The target was RNA polymerase subunit sigma-24 from Verrucomicrobiota. Its binding site combined charged and hydrophobic helical surfaces with an adjoining loop, and the binder was a nanobody. Every structure and binding outcome described here was computed, not measured.

Target sequence: MAVLHAPNEKDEHFAETAWSVVIAAGAATPARAHAAMAELCSIYWRPIYAYLRRSGYDTHDAEDLTQSFFQHLLENETLRRASRERGRFRNFLLGALKLCLADEQARRHTLKRGGGAQFISTDELEAEELHHLRAGHEASPDKILDARWAGVLLDRALSKVRAEFSGEGRADTFEALSPFLAGEKPEVSYRDVAEKTGLSLGAVKTHIHRLRGQFATAVRREILQTVSAPHEVDDELRHLRGAFTHLGQQQTI

Starting nanobody: DVQLVESGGGLVQPGGSLRLSCAASGFTSSILTMGWFRQAPGKEREFIGAIRLSSGSTFYAVSVKGRFTISRDNSKNTLYLQMNSLRPEDTAVYYCAASLKYFTFYEEDIRYWGQGTLVTVSS

Structure prediction before any mutation:
């Protein structure tokens, strides 16, 4: 049965996560740390790419920097530094990226530093930033990263739940119910679902409620892969709450 | 083998209307979301709006909300963008896009792109 979402509910200790394996690597198996980091990087490269694009790099530069940044993360020296971490993967990754970008921007600025850093008065800078905020068009790179990170979690959770239904021979049931996973009211009615599935209207409501619970659990399981301790899952959900809302997902996760 | 072909672009006066079509061939059930992007000369490609295929739910960029409407026909193989109250700043190449993602429709999520159709809004 594919409905069991929380192995830790059966067991008072918690299973290893991909990020916890990276953190523990110096004491155990360097090859496992490398594999765990590679997996995390392959999953979360889009948030990094989006951060770079919002930071002013064009498509080609952002692609190149994303690749070279992840190659750097897989180096033994970097993996050793990561093993000293006590926080969440997202924070480690963003911090490492910001250092990489500071070095890259300093390198580019050095070519033009002959005129010095052009000093903008505090009043001019504040006015310019307020204008951009009033225009309402641009989120900061950090907000963009959070939005993309949330999207990865949601889509991976959906894929996992879809796979569970398919493995049970219930793929058609999942597809009929999936419109109700978004927080917005779908144009599909409960009656439409009942007709497709052969369920009563009451049964449809029950199935939707269960699916939402399965999905919420799947999202928590995806977050768990990026934290160093189970209690950090709620903290990460709280941090990402605004990003989930931005994606038009008003559902309780 | 999924191919997206846009049509309906052209020259229109400010305040006018235009409807773009996107014909999809080789469509698969793995496509979950479709929508539109545009790219004005010298600017980055910009999200316009999207529709979740299973639910019919639509969502739009703030810059076009209330003026543009996404719909599809009963065959579910043709996507439309109805553009009303057009402005010169709507001048761009408009791209149809399709994604395997359900919750998001970011440019880097797009699996299939159309070739684009030019819309020019000018006096």
């Amino acid at each position: 049965m594919a409905v069991l979402h929380a192995p830790n509910e059966k067991d008072e200790h918690f299973a290893e996560t991909a990020w916890s394996v990276v953190i523990a690597a110096g004491a155990a198996t360097p090859a496992r740390a490398h594999a765990a980091m590679a997996e995390l990087c392959s999953i979360y490269w889009r948030p990094i790419y989006a951060y770079l694009r919002r930071s002013g790099y064009d498509t080609h530069d952002a692609e190149d920097l994303t690749q070279s940044f992840f190659q750097h993360l897989l180096e033994n020296e970097t993996l050793r530094r990561a093993s000293r971490e006590r926080g969440r993967f997202r924070n480690f990754l963003l911090g490492a990226l910001k250092l990489c970008l500071a070095d890259e921007q300093a390198r580019r600025h050095t070519l033009k530093r002959g005129g010095g850093a052009q000093f903008i008065s505090t009043d001019e800078l504040e006015a310019e930033e307020l204008h951009h905020l009033r225009a309402g068009h641009e989120a900061s790179p950090d907000k963009i990263l959070d939005a993309r990170w949330a999207g990865v979690l949601l889509d991976r959770a959906l894929s996992k739940v879809r796979a569970e239904f398919s493995g049970e021979g219930r793929a058609d049931t999942f597809e009929a119910l999936s419109p109700f996973l978004a927080g917005e009211k779908p144009e599909v009615s409960y009656r439409d679902v009942a007709e497709k599935t052969g369920l009563s209207l009451g049964a449809v409501k029950t199935h939707i409620h269960r699916l939402r619970g399965q999905f919420a659990t799947a999202v928590r399981r995806e977050i768990l892969q990026t934290v160093s301790a189970p209690h950090e899952v709620d903290d990460e959900l709280r941090h990402l709450r605004g990003a989930f809302t931005h994606l038009g997902q008003q559902q309780t996760i | 083998d999924v191919q997206l072909v846009e049509s309906g672009g052209g020259l229109v006066q400010p305040g006018g209307s235009l409807r773009l079509s996107c014909a999809a061939s080789g469509f698969t059930s793995s496509i979950l979301t479709m929508g539109w992007f545009r790219q004005a000369p010298g600017k980055e490609r910009e999200f316009i709006g999207a529709i979740r295929l299973s639910s019919g739910s639509t969502f739009y960029a703030v810059s076009v909300k209330g003026r543009f409407t996404i719909s599809r026909d009963n065959s579910k193989n043709t996507l439309y963008l109805q553009m009303n109250s057009l402005r010169p700043e709507d001048t761009a190449v408009y791209y149809c896009a399709a994604s395997l993602k359900y919750f998001t429709f970011y440019e880097e999520d797009i699996r299939y792109w159309g070739q684009g159709t030019l819309v020019t809004v000018s006096s």

Numbering runs sequentially along each chain, without an antibody scheme. Initially, the binder's CDR2 lay against the target loop around Pro186 and Glu187. In CDR3, Tyr102 and Phe103 met a hydrophobic patch around target Leu158. Binder Glu108, Asp109 and framework Glu44 formed salt bridges with target Arg148, Arg46 and Arg53, respectively. Each variant was made from, and compared with, the best design so far, called the template.

## Variant 1: p.Ser54Gly

The CDR2 swap p.Ser54Gly reduced predicted binding. Serine had only grazed target Ser178, Pro179 and Val188. Glycine formed a backbone hydrogen bond with target Glu187, but the binder shifted, and its Tyr102 lost a hydrogen bond to the target's Ser178 backbone. Extra flexibility may have unsettled CDR2.

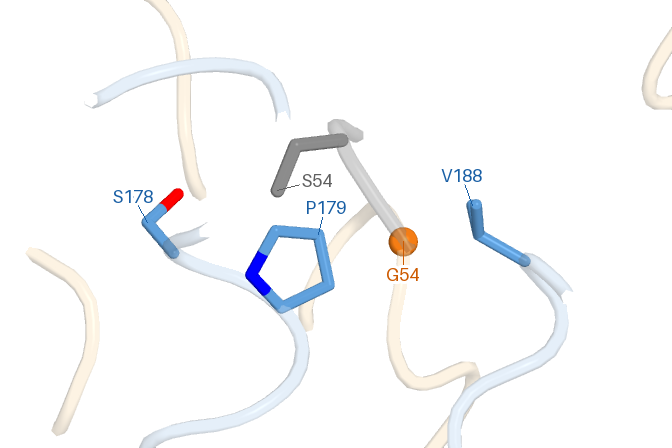
The p.Ser54Gly swap, with the old side chain in gray, the new residue in orange, and target Ser178, Pro179 and Val188 in blue. Here and below, any dashes link polar atoms that lie close in one sampled model; the text counts only contacts that most of the models share.

## Variant 2: p.Ser54Phe

At the same position, p.Ser54Phe was computed to be strongly unfavorable. The binder could no longer be placed reliably, leaving no new contacts to interpret. An aromatic ring may have been too large for the space serine occupied.

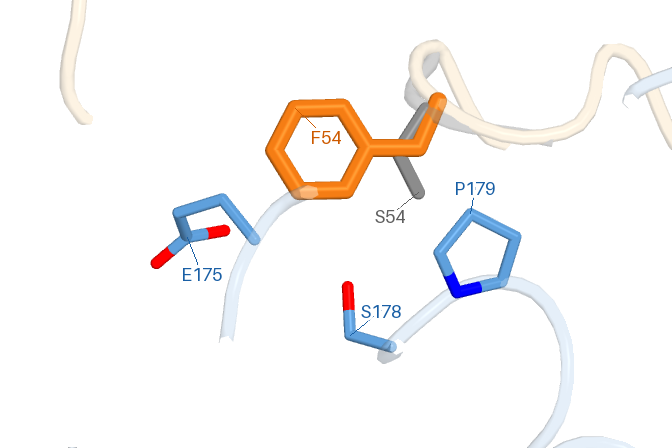
The p.Ser54Phe variant laid onto the template's pose, beside target Glu175, Ser178 and Pro179.

## Variant 3: p.Ser55Gly

Predicted binding improved with p.Ser55Gly in CDR2, and this variant became the template. Glycine gave up serine's packing against target Pro179 and Pro186 but kept the backbone hydrogen bond with Glu187. Binder Arg52 now touched target Ala182, and binder Ser54 hydrogen-bonded to the target's Glu175 backbone. Removing the side chain plausibly let its neighbors settle closer.

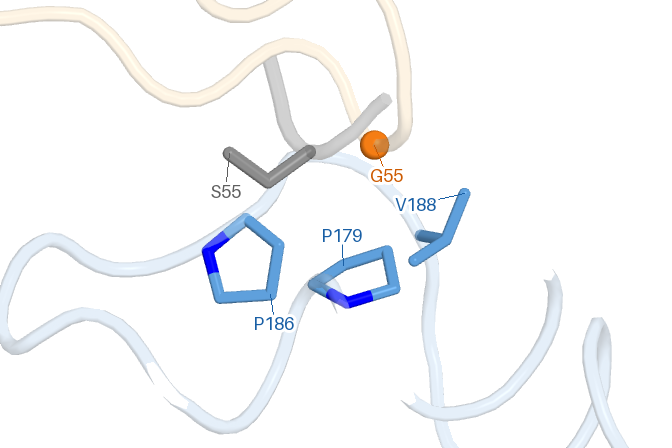
The p.Ser55Gly swap with target Pro179, Pro186 and Val188.

## Variant 4: p.Gly55His

Replacing that glycine through p.Gly55His greatly reduced predicted binding. Histidine rested against target Ala182, Glu184 and Pro186, but the backbone bond to Glu187 disappeared. The binder moved, and its Arg52 and Ser54 lost their newly gained contacts, suggesting that the ring displaced CDR2.

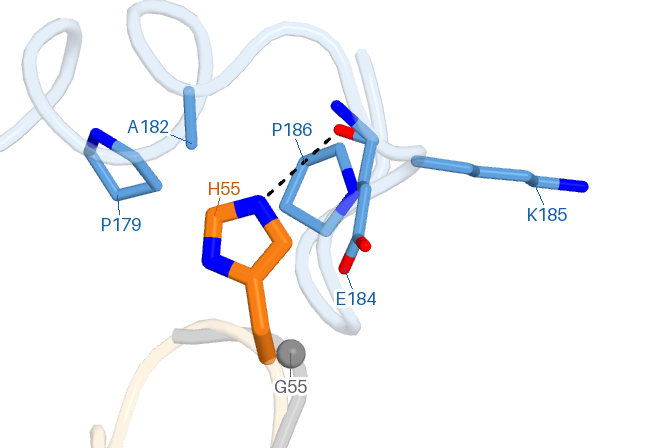
The p.Gly55His swap near target Ala182, Glu184 and Pro186, with the old binder laid onto the new pose.

## Variant 5: p.Gly55Arg

The p.Gly55Arg swap was computed to be highly unfavorable. Arginine formed a salt bridge with target Glu184 and a hydrogen bond to the Ala182 backbone. Yet the binder again shifted, losing its bonds to the target backbone at Glu187 and Glu175. Close approach apparently mattered more here than complementary charge.

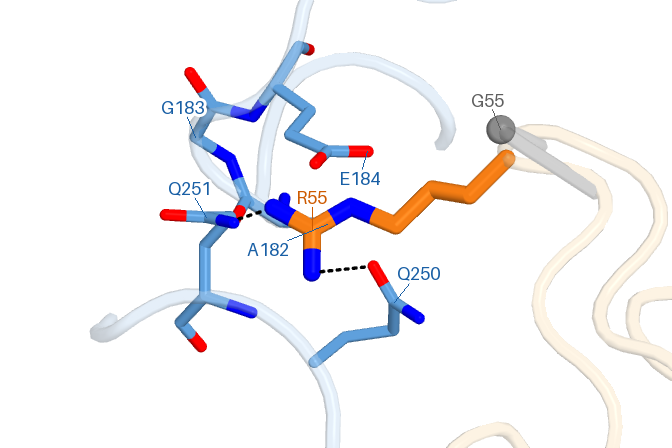
The p.Gly55Arg swap near target Ala182, Gly183 and Glu184, with the old binder laid onto the new pose.

## Variant 6: p.Phe103Asn

In CDR3, p.Phe103Asn sharply reduced predicted binding. Phenylalanine had nestled among target Leu154, Asp155, Leu158, Leu181, Ala182 and Phe215, whereas asparagine yielded no dependable model of the complex. A small polar amide was probably a poor match for this largely hydrophobic patch.

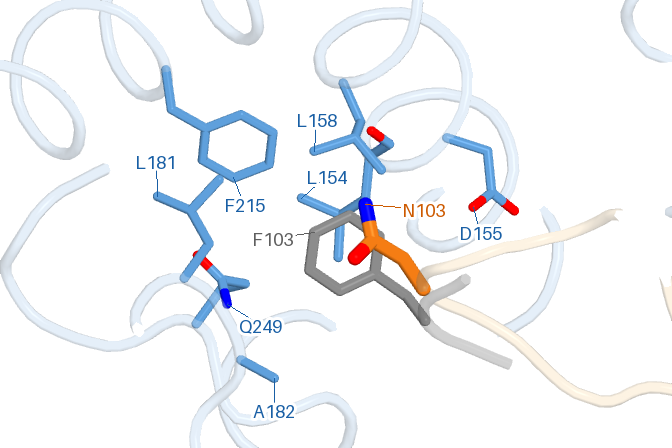
The p.Phe103Asn variant laid onto the template's pose, among target Leu154, Leu158, Leu181 and Phe215.

## Variant 7: p.Tyr102Arg

Predicted binding was much reduced by p.Tyr102Arg in CDR3. Arginine preserved tyrosine's packing against target Leu158 and its hydrogen bonds to Asp155 and Ser178, so local contacts did not explain the result. Farther away, binder Arg52 and Ser54 lost their holds on target Ala182 and Glu175.

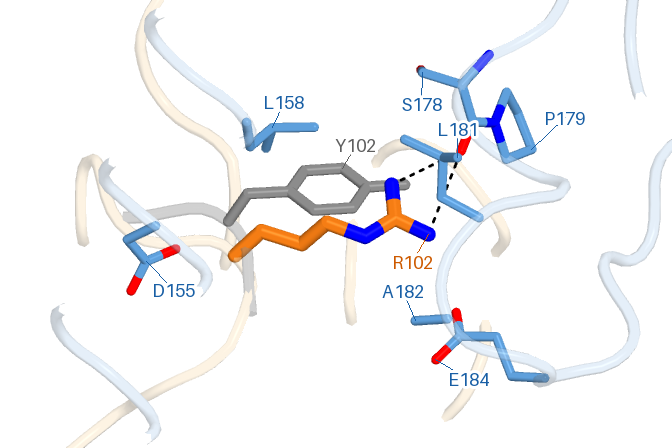
The p.Tyr102Arg swap with target Asp155, Leu158, Ser178 and Pro179.

## Variant 8: p.Phe103Leu

The CDR3 swap p.Phe103Leu was computed to be favorable and joined Gly55 in the template. Leucine kept phenylalanine's contacts with target Leu158, Ala182 and Phe215 while releasing Leu154, Asp155 and Leu181. Binder Tyr102 traded its hydrogen bonds for packing against target Pro179, and binder Glu108 regained a backbone hydrogen bond to target Arg46. A smaller, still hydrophobic side chain may have seated CDR3 better.

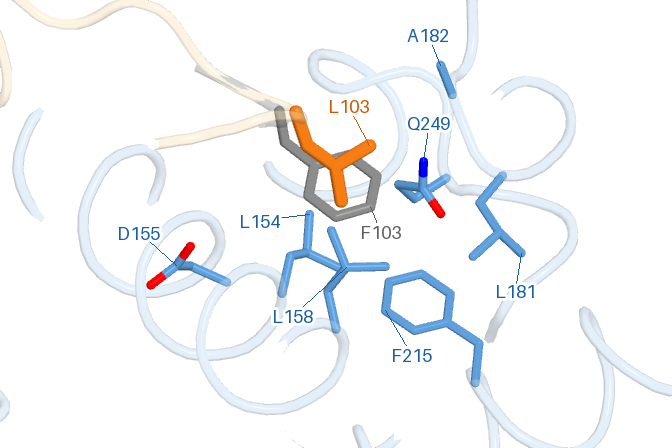
The p.Phe103Leu swap among target Leu154, Leu158, Ala182 and Phe215.

## Variant 9: p.Arg52Lys

With p.Arg52Lys in CDR2, predicted binding was greatly reduced. Arginine had lain against target Ala182 and formed a salt bridge with Glu184. Lysine found no lasting partner, and the binder shifted. Positive charge alone seemed insufficient without arginine's reach and flat guanidinium group.

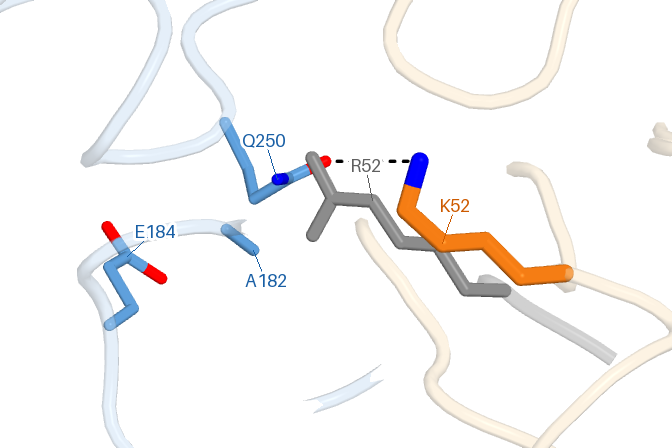
The p.Arg52Lys swap with target Ala182, Glu184 and Gln250.

## Variant 10: p.Tyr102Trp

Enlarging the CDR3 ring through p.Tyr102Trp was computed to be very unfavorable. Tryptophan retained tyrosine's contacts with target Leu158 and Pro179 and added Ser178, Leu181 and Ala182. These gains left the outcome unexplained, though the larger ring may have fitted awkwardly.

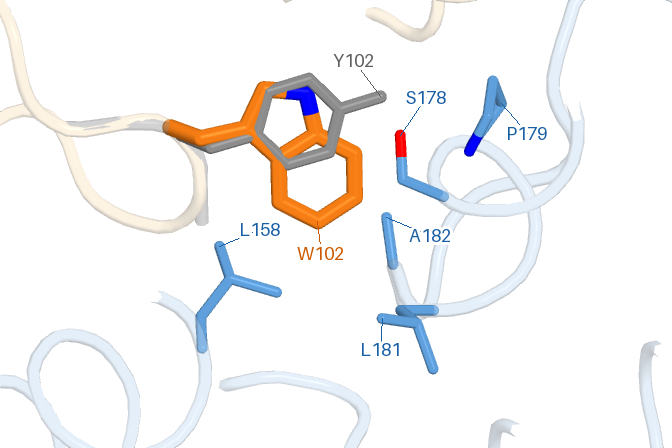
The p.Tyr102Trp swap with target Leu158, Ser178, Pro179, Leu181 and Ala182.

## Variant 11: p.Lys101Phe

The p.Lys101Phe swap in CDR3 strongly reduced predicted binding. Lysine had rested against target Asp155, whereas phenylalanine leaned on target Arg46. The binder moved, losing contacts with target Glu175 and Pro179. Lysine may have helped position CDR3 beside the acidic aspartate.

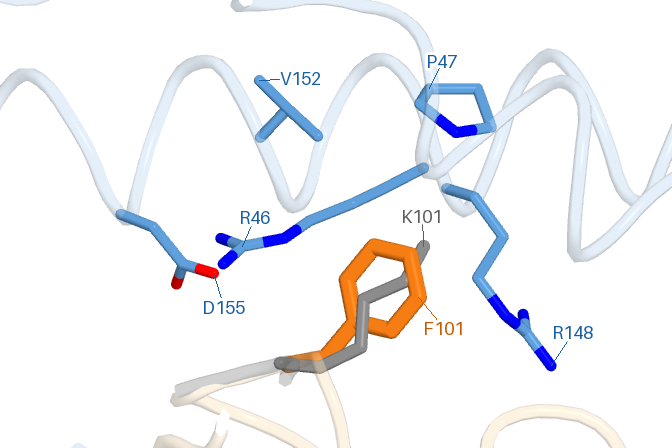
The p.Lys101Phe swap near target Arg46, Arg148 and Asp155, with the old binder laid onto the new pose.

## Variant 12: p.Ser57Lys

In CDR2, p.Ser57Lys was computed to be strongly unfavorable. Serine's packing against target Glu184 became a salt bridge, but the pose changed. Binder Arg52 and Leu103 left target Ala182, and binder Tyr102 left target Pro179. Neither the charge pair nor new contacts near the target's C-terminus appeared to compensate.

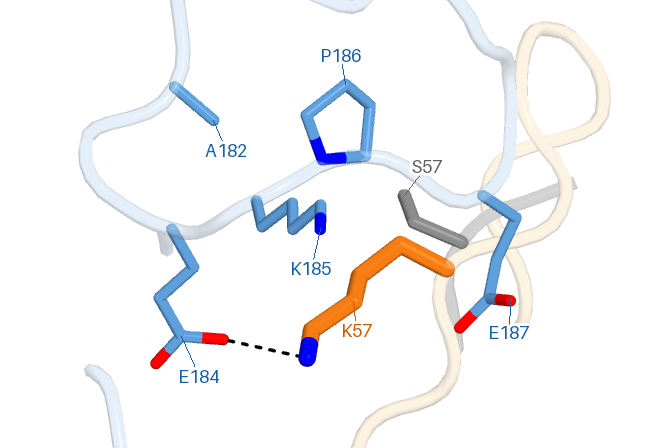
The p.Ser57Lys swap with target Ala182, Glu184, Lys185, Pro186 and Glu187.

## Variant 13: p.Glu108Tyr

Predicted binding was sharply reduced by p.Glu108Tyr in CDR3. Tyrosine kept glutamate's packing against target Arg46, Tyr49 and Arg148 and added Trp45. However, the salt bridge to Arg148 and the backbone hydrogen bond to Arg46 vanished as the binder shifted. These target arginines probably favored an acidic partner.

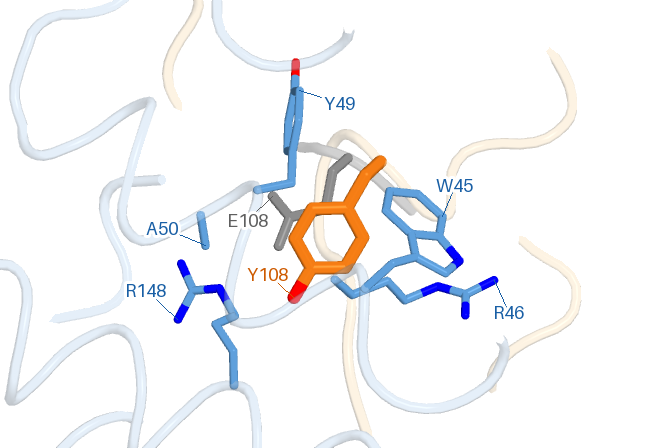
The p.Glu108Tyr swap with target Trp45, Arg46, Tyr49 and Arg148.

## Variant 14: p.Lys101Asp

Reversing a CDR3 charge with p.Lys101Asp greatly reduced predicted binding. No trustworthy arrangement of the complex emerged. Because lysine had sat against target Asp155, repulsion between the aspartates was a plausible cause.

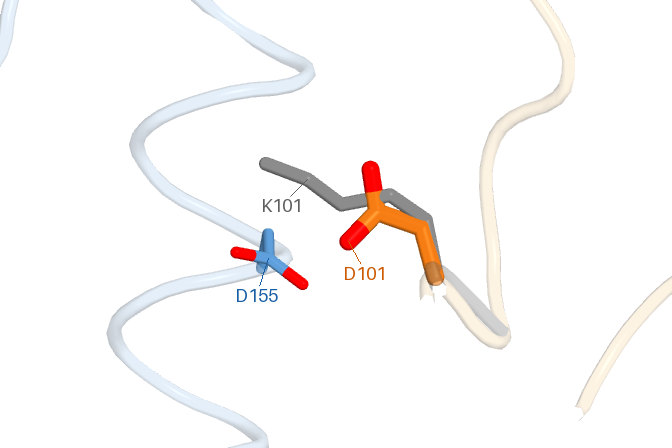
The p.Lys101Asp variant laid onto the template's pose, beside target Asp155.

## Variant 15: p.Lys101Arg

Preserving that charge with p.Lys101Arg was computed to be highly unfavorable. Arginine touched target Asp155 as lysine had, and although the binder shifted, the contacts offered no explanation. Together with the phenylalanine and aspartate variants, this suggested that lysine's shape mattered beyond its charge.

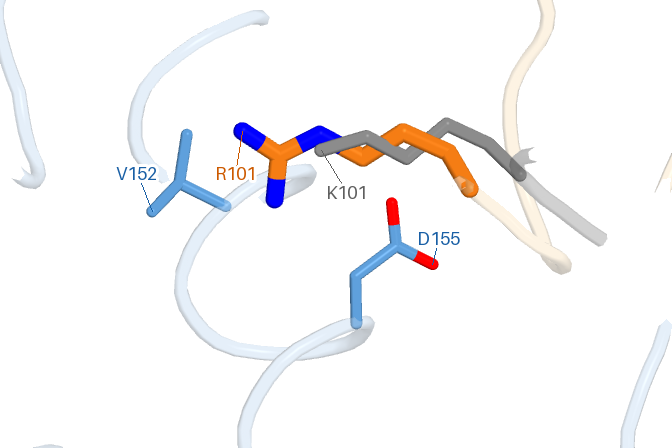
The p.Lys101Arg swap with target Val152 and Asp155.

## Variant 16: p.Tyr102Arg with Leu103

Repeated on the template carrying Leu103, p.Tyr102Arg greatly reduced predicted binding. Tyrosine had lain against target Leu158 and Pro179, while the arginine variant could not be positioned with confidence. A flexible, charged side chain probably substituted poorly for the ring on this nonpolar surface.

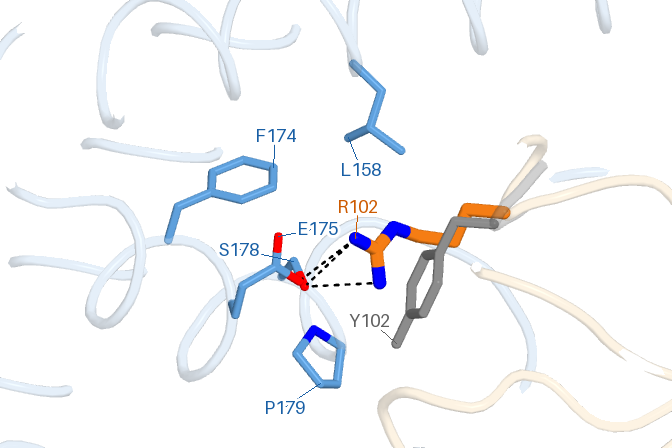
The p.Tyr102Arg variant laid onto the template's pose, near target Leu158, Ser178 and Pro179.

## Variant 17: p.Glu108Leu

The CDR3 swap p.Glu108Leu reduced predicted binding. Leucine packed against target Trp45 and Tyr49 but lost glutamate's interactions with Arg46 and Arg148. Binder Asp109 also came close to the like-charged target Asp155. As with tyrosine, packing apparently could not replace the salt bridge.

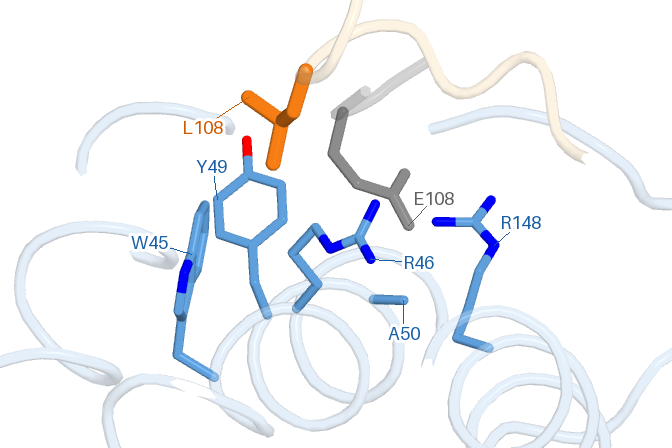
The p.Glu108Leu swap with target Trp45, Arg46, Tyr49 and Arg148.

## The resulting design

The best design combined p.Ser55Gly and p.Phe103Leu. Its predicted binding was greatly improved over the start, and its interface was modelled with confidence.

Final nanobody: DVQLVESGGGLVQPGGSLRLSCAASGFTSSILTMGWFRQAPGKEREFIGAIRLSGGSTFYAVSVKGRFTISRDNSKNTLYLQMNSLRPEDTAVYYCAASLKYLTFYEEDIRYWGQGTLVTVSS

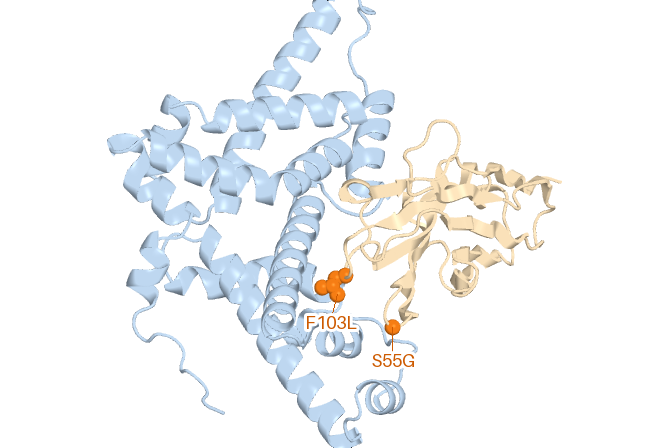
The whole final complex, with the target in pale blue, the binder in pale orange, and the changes p.Ser55Gly and p.Phe103Leu as orange spheres.

In CDR3, the predictions favored moderately sized hydrophobic side chains over target Leu158, Pro179, Ala182 and Phe215. Leucine was preferred to phenylalanine at binder position 103, and tyrosine to tryptophan or arginine at 102. They also favored binder Lys101 beside target Asp155 and an acid at 108 facing target Arg148. Binder Asp109 and Glu44 still paired with target Arg46 and Arg53, although neither was varied.

In CDR2, the predictions favored Arg52 against target Glu184, accompanied by small binder residues: Ser54, Ser57 and Gly55, whose backbone bonded to that of target Glu187. They disfavored large side chains at those positions, glycine at 54, asparagine at 103, loss of the acid at 108, and even exchanges between lysine and arginine at 52 and 101. New packing or a new salt bridge was not enough to improve predicted binding when it came with a shift in the binder's pose.